Student: How can a binder grip a site that mixes greasy side chains, backbone polar groups and charges? The target is chorismate lyase from Microvirgula: MTSLPDWQSAVPADCAYPDWLSEQGSLTARLLATGHAFAVELQALEATVPRADEAACLGIASDSVVLMRQVRLTLDGVAVIAARSLSADDGWRAVLDRGGRSLGYSLFGDDNDILRGPLEYATLSAGQALHPGDGPSLFARRSSFVRHGGRLLVQEVFLPALTGFLP

The starting design is a 75-residue minibinder: NSEEQEEREELAEEIAEEFLERAAEEGIDLTEEQIELTKQQFKATVRAYKFETEEELREALENAFENLLDYFSAR

Backbone model:
């Protein structure tokens, strides 16, 4: 039985890198500033049925089919963030179909029709949804983007290796 | 070995200059800081990864360049 993340509006008090977790812009700037090789590695691009918490956030029926994009953000080939993006909207599906390319321009570029919802946070235990498997608790965040009435959900899990790259 | 690494970094910088020239011809105006970041990211990429062919290297650097351009545009 897989429990769902408990999404909250406040950054967890025990997070050692709250400025990273609460970053309002793209995380790419922070990743590039480390001086390490930044890359986006596509893990999956497939149709799926969302989790109940994902469907609720997207405002869609729980049996809806969405396009899901799973990537790893890497520093020097080491995964530091796992990102899961979902949409049922045809406009956002075209953006997700870019594969392993960054979503940054699509989300933060000159398109003034995009509205970003607030960040929400969770502490993931092993066995919970989004947690990559065994091991320690991990921090995650999510936000939504609305464009022309269509919604994209982006969820980011901060992986253990990230701490080895922090200043 | 360190000579092979230096040769790969030199090639990466040459490819960065090629891509930056192509971008300028297309009307993409990058700042000196953005140009330097591109070169540093390309060199970091060849330090972090080993590529079997120049084709594999160029594909990785194309992806890196696309990510950088996306980042520069989002600022």

Tutor: It needs nonpolar contact alongside well-placed polar partners. Every structure and every change in binding here is computed, not measured. The binder's second helix faces the target's L32, its H36 to F38 stretch and D76. Its third helix reaches target T28, L32, R98 and Y105.

Student: Does Q41R/T45F leave the binder's affinity intact?

Tutor: No, predicted affinity drops. On helix 2, Q41 rests against target L32 and hydrogen-bonds to the backbone of target H36 and F38. Arginine bonds to the L32 backbone instead. F45 gains contact with target A39, but binder N67 loses its bond to target S102, suggesting an unfavorable shift.

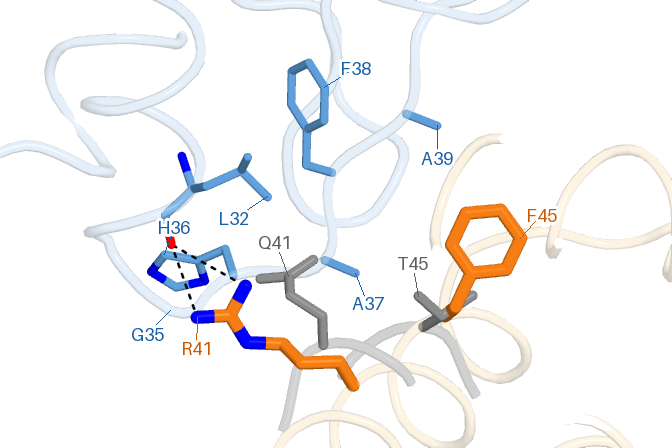
Q41R/T45F near target L32 and G35 to A39, with old side chains gray, new ones orange and target residues blue. Throughout, dashed lines are the polar contacts of just the one model drawn; the text goes by what most predictions agree on, which may be fewer bonds.

Student: Is L37Y/S73L a gain, a loss or neutral?

Tutor: Neutral, by prediction. Binder L37 only grazes target L32, whereas tyrosine hydrogen-bonds to the backbone of target L32 and G35. On helix 3, however, L73 loses the serine's contact with target Y105. The effects may cancel.

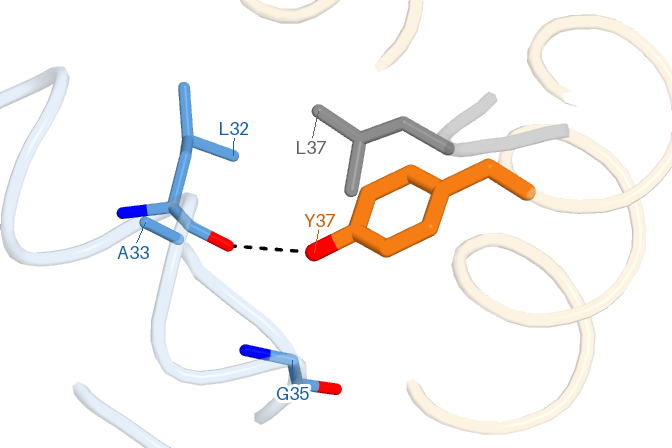
L37Y beside target L32, A33 and G35.

Student: Would L37M/Q41M bind more weakly than the parent sequence, or more strongly?

Tutor: More weakly, the predictions say. M37 stays as peripheral as leucine. M41 lies against target H36 and A37, but lacks the amide that makes glutamine's backbone bonds, a plausible cause.

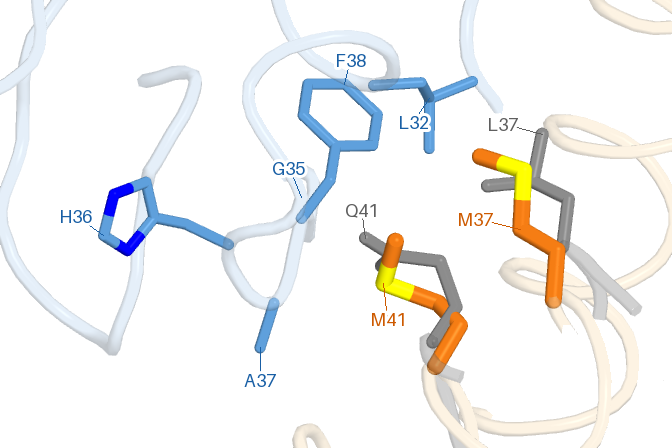
L37M/Q41M near target L32 and G35 to F38.

Student: If Q41D/T45Q were built, would it beat the parent sequence?

Tutor: Probably not; it is expected to fall short. Aspartate is shorter than glutamine, cannot donate the same hydrogen bonds and only brushes the target. Q45 bonds to the backbone of target F38, where threonine merely grazes A37, but that apparently cannot compensate.

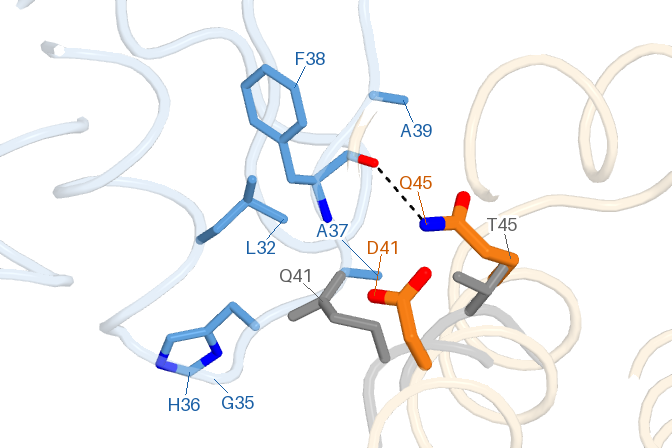
Q41D/T45Q near target L32 and G35 to A39.

Student: Is binding lower or higher after Q41L/E66D?

Tutor: Predicted binding is far lower, and no reliable pose emerges. Leucine removes the amide at 41, while aspartate shortens a helix 3 residue that hardly meets target R101. I suspect the lost amide, though this pair cannot establish that.

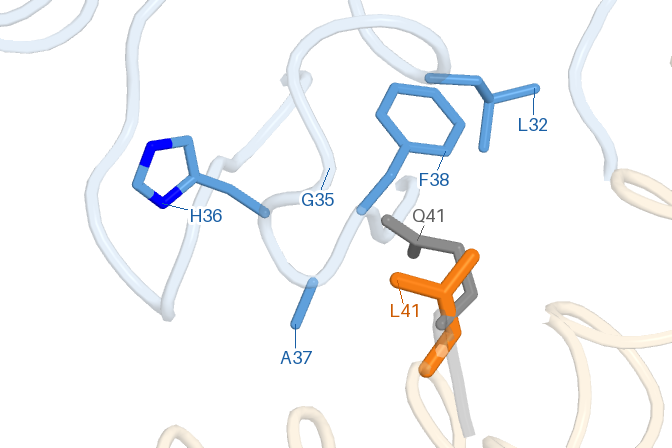
Q41L near target L32 and G35 to F38.

Student: Should Q41M/A48L be considered a gain-of-binding candidate?

Tutor: No, it is predicted to lose heavily, and its placement is uncertain. Binder A48, on helix 2, sits against target D76. The earlier M41 candidate keeps a pose, so a bulky leucine beside that carboxylate may add to the damage.

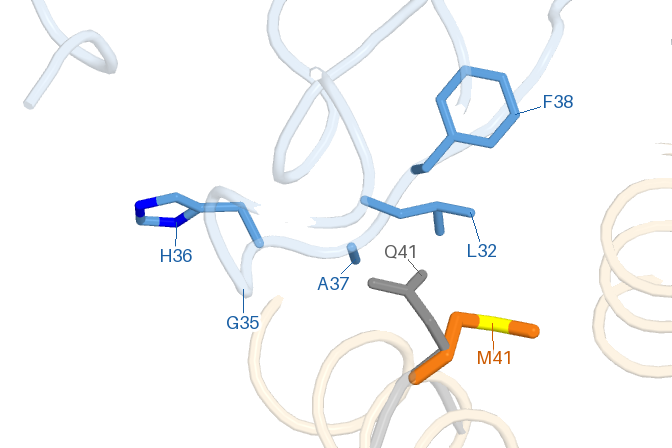
Q41M laid onto the parent sequence's pose, near target L32 and G35 to F38.

Student: Does affinity survive Q41S/D70Y?

Tutor: No, computed affinity drops sharply, with no trustworthy pose. Serine is probably too short for glutamine's backbone partners, and tyrosine cannot reproduce the salt bridge from D70, on helix 3, to target R98. Either could matter.

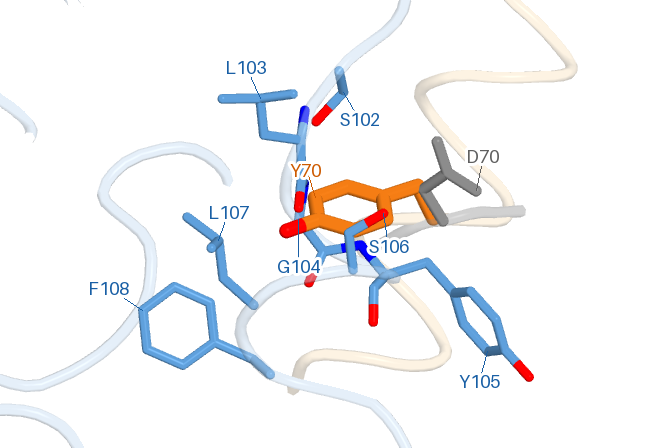
D70Y laid onto the parent sequence's pose, near target S102 to F108.

Student: How would you label A48G/E66Q: gain, loss or neutral?

Tutor: A predicted loss. Q66 makes fuller contact with target R101 than glutamate does, but G48 lacks the methyl group that meets target D76. Glycine may also loosen the helix.

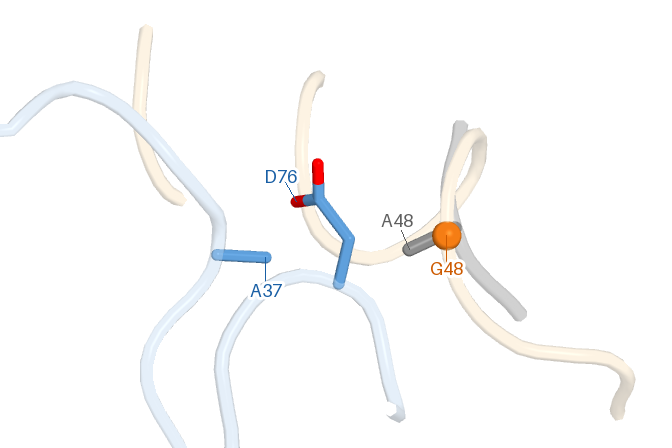
A48G near target A37 and D76.

Student: Would R47K/N63D bind more weakly or more strongly?

Tutor: More strongly, by prediction, so it becomes the parent sequence. Neither position 47 on helix 2 nor 63 on helix 3 touches the target steadily, before or after. Binder Q40 gains a hydrogen bond to the backbone of target G35, but the contacts don't explain how either mutation brings that about.

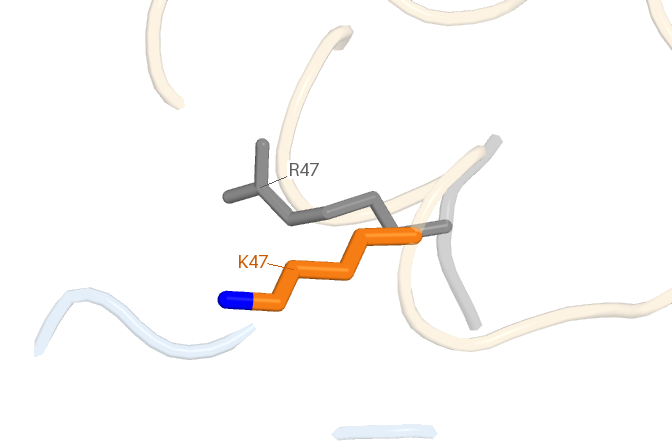
R47K, with no target residue close enough to be drawn.

Student: Would A48H/A64L beat this new parent sequence?

Tutor: Probably not; it is modelled as weaker. H48 still meets target D76, and L64 on helix 3 grazes target L32 and F38, where alanine has no steady contact. Binder Y49 gains a bond to target T74, but the Q40 bond and the D70 salt bridge to target R98 disappear. The added bulk may displace the binder.

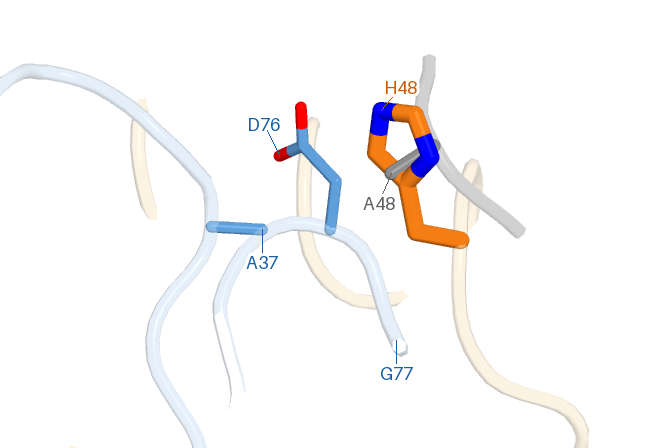
A48H near target A37, D76 and G77.

Student: Is binding lower or higher after D70N/S73N?

Tutor: Neither; the prediction is essentially unchanged. D70 forms salt bridges with target R98 and R101 in the parent sequence. Asparagine instead hydrogen-bonds to R98 and the target's S102 backbone, while N73 keeps serine's contact with target Y105. Neutral polar contacts seem able to replace the charge here.

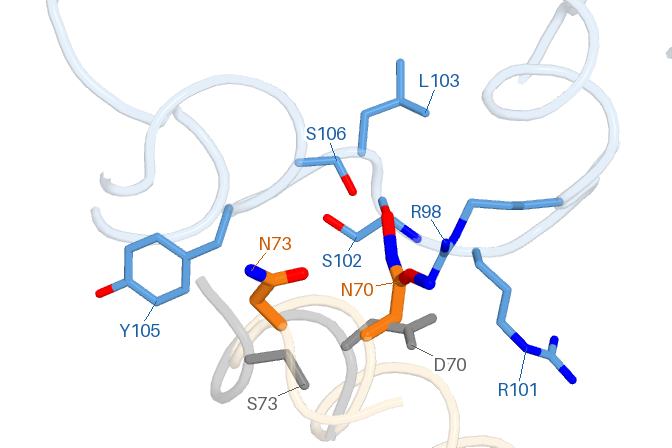
D70N/S73N near target R98, R101, S102 and Y105.

Student: Does A60H/A74M count as gain-of-binding?

Tutor: Yes, it gains predicted binding and becomes the parent sequence. Binder A74, in the loop after helix 3, touches only target Y105. Methionine extends to target S26, G104 and F108 too, its flexible nonpolar chain suiting those aromatic rings. H60 on helix 3 just brushes target A39, where alanine makes no steady contact. M74 is the likelier contributor, although it is not tested alone.

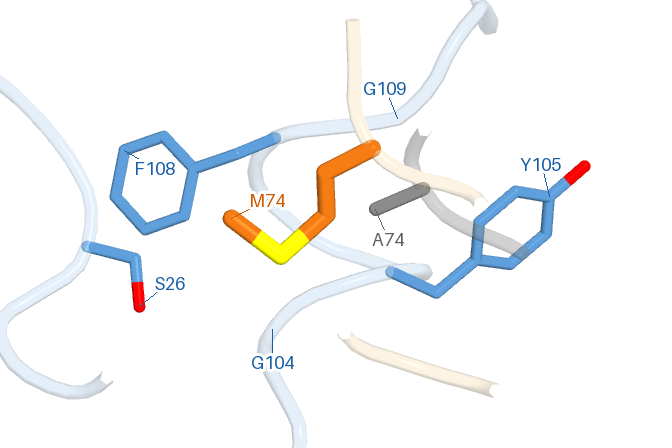
A74M near target S26, G104, Y105 and F108.

Student: Does E9L/A48H leave affinity intact?

Tutor: No, predicted affinity falls steeply. Position 9 on helix 1 has no steady target contact with either side chain. H48 stays against target D76, binder Y49 bonds to target T74 and the A37 backbone, and binder Q40 loses target G35. This resembles the earlier H48 rearrangement.

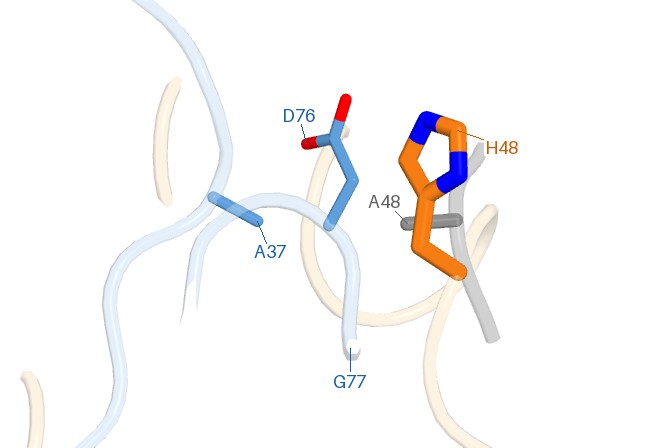
A48H beside target A37, D76 and G77.

Student: Gain, loss or neutral for E10G/A48H?

Tutor: A computed loss. Position 10 on helix 1 also stays off the interface. With H48 against target D76, binder Y49 makes the same new bonds, while Q40 loses target G35 and Q41 loses target L32. The recurring shift points toward histidine, though glycine could also destabilize its helix.

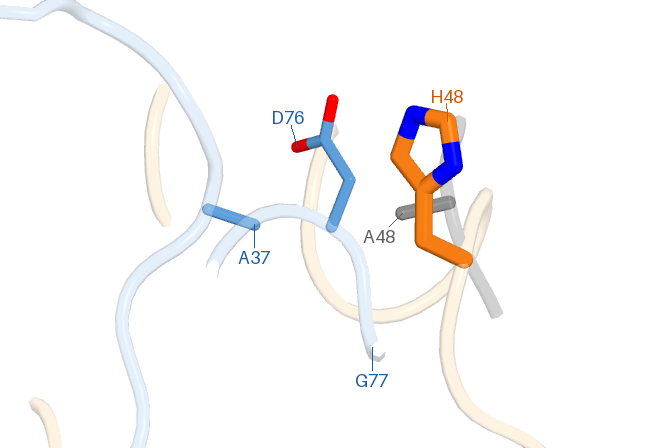
A48H with target A37, D76 and G77.

Student: Would T45A/A48H be weaker or stronger than the parent sequence?

Tutor: Much weaker, according to the prediction. A45 only skims target A37, as threonine does, and H48 keeps target D76. Binder Y49 again bonds to target T74, while Q40 loses target G35 and Y71 loses target T28. Histidine's extra contacts appear to come at a cost elsewhere.

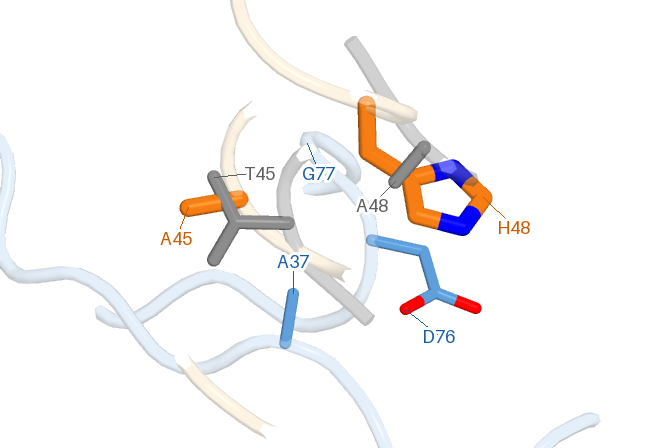
T45A/A48H near target A37, D76 and G77.

Student: If built, would T45A/A64L beat the parent sequence?

Tutor: Probably not; it is expected to bind less well. A45 remains marginal at target A37, L64 adds only a glancing touch on target F38, and binder N67 loses contact with target R101. These small changes don't clearly explain the loss.

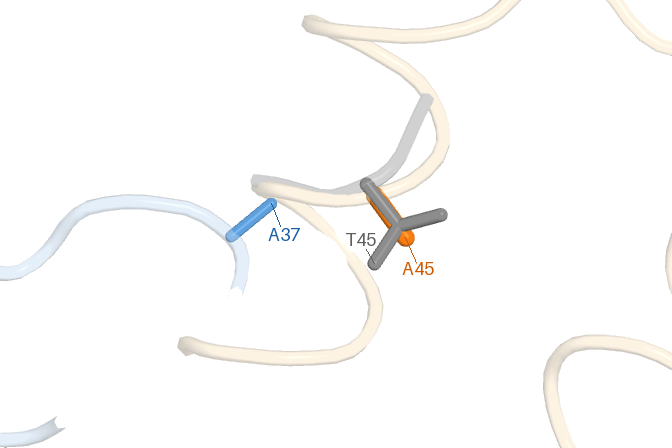
T45A near target A37.

Student: Which design comes out best overall?

Tutor: The one carrying R47K/N63D/A60H/A74M, predicted to bind far better than the starting design, with a confidently modelled interface: NSEEQEEREELAEEIAEEFLERAAEEGIDLTEEQIELTKQQFKATVKAYKFETEEELREHLEDAFENLLDYFSMR

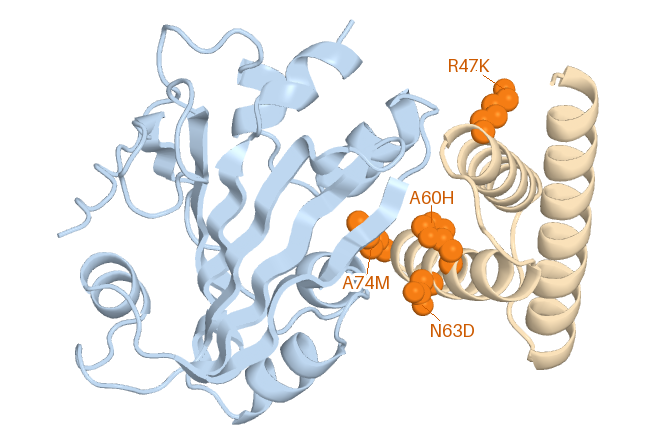
The final complex, with the target pale blue, the binder pale orange and side chains that differ from the start as orange spheres.

Student: So what does this target want from a binder?

Tutor: On helix 2, the predictions favor glutamines at 40 and 41, bonding to the target backbone at G35, H36 and F38. They favor small alanines at 44 and 48, against target A37 and D76, followed by Y49 at target G77.

On helix 3, they favor N67 bonding to the target's S102 backbone, nonpolar L68 and aromatic Y71 against target L32, and aspartate or asparagine at 70 facing target R98 and R101. Beyond it, they favor a long nonpolar residue such as M74 against target Y105 and F108, while binder R75 pairs with target D110.

They argue against replacing Q41, putting glycine or a bulky residue at 48, or placing leucine at 64. Each of those changes comes paired with another mutation, so these cautions are inferences, best supported for Q41 and A48.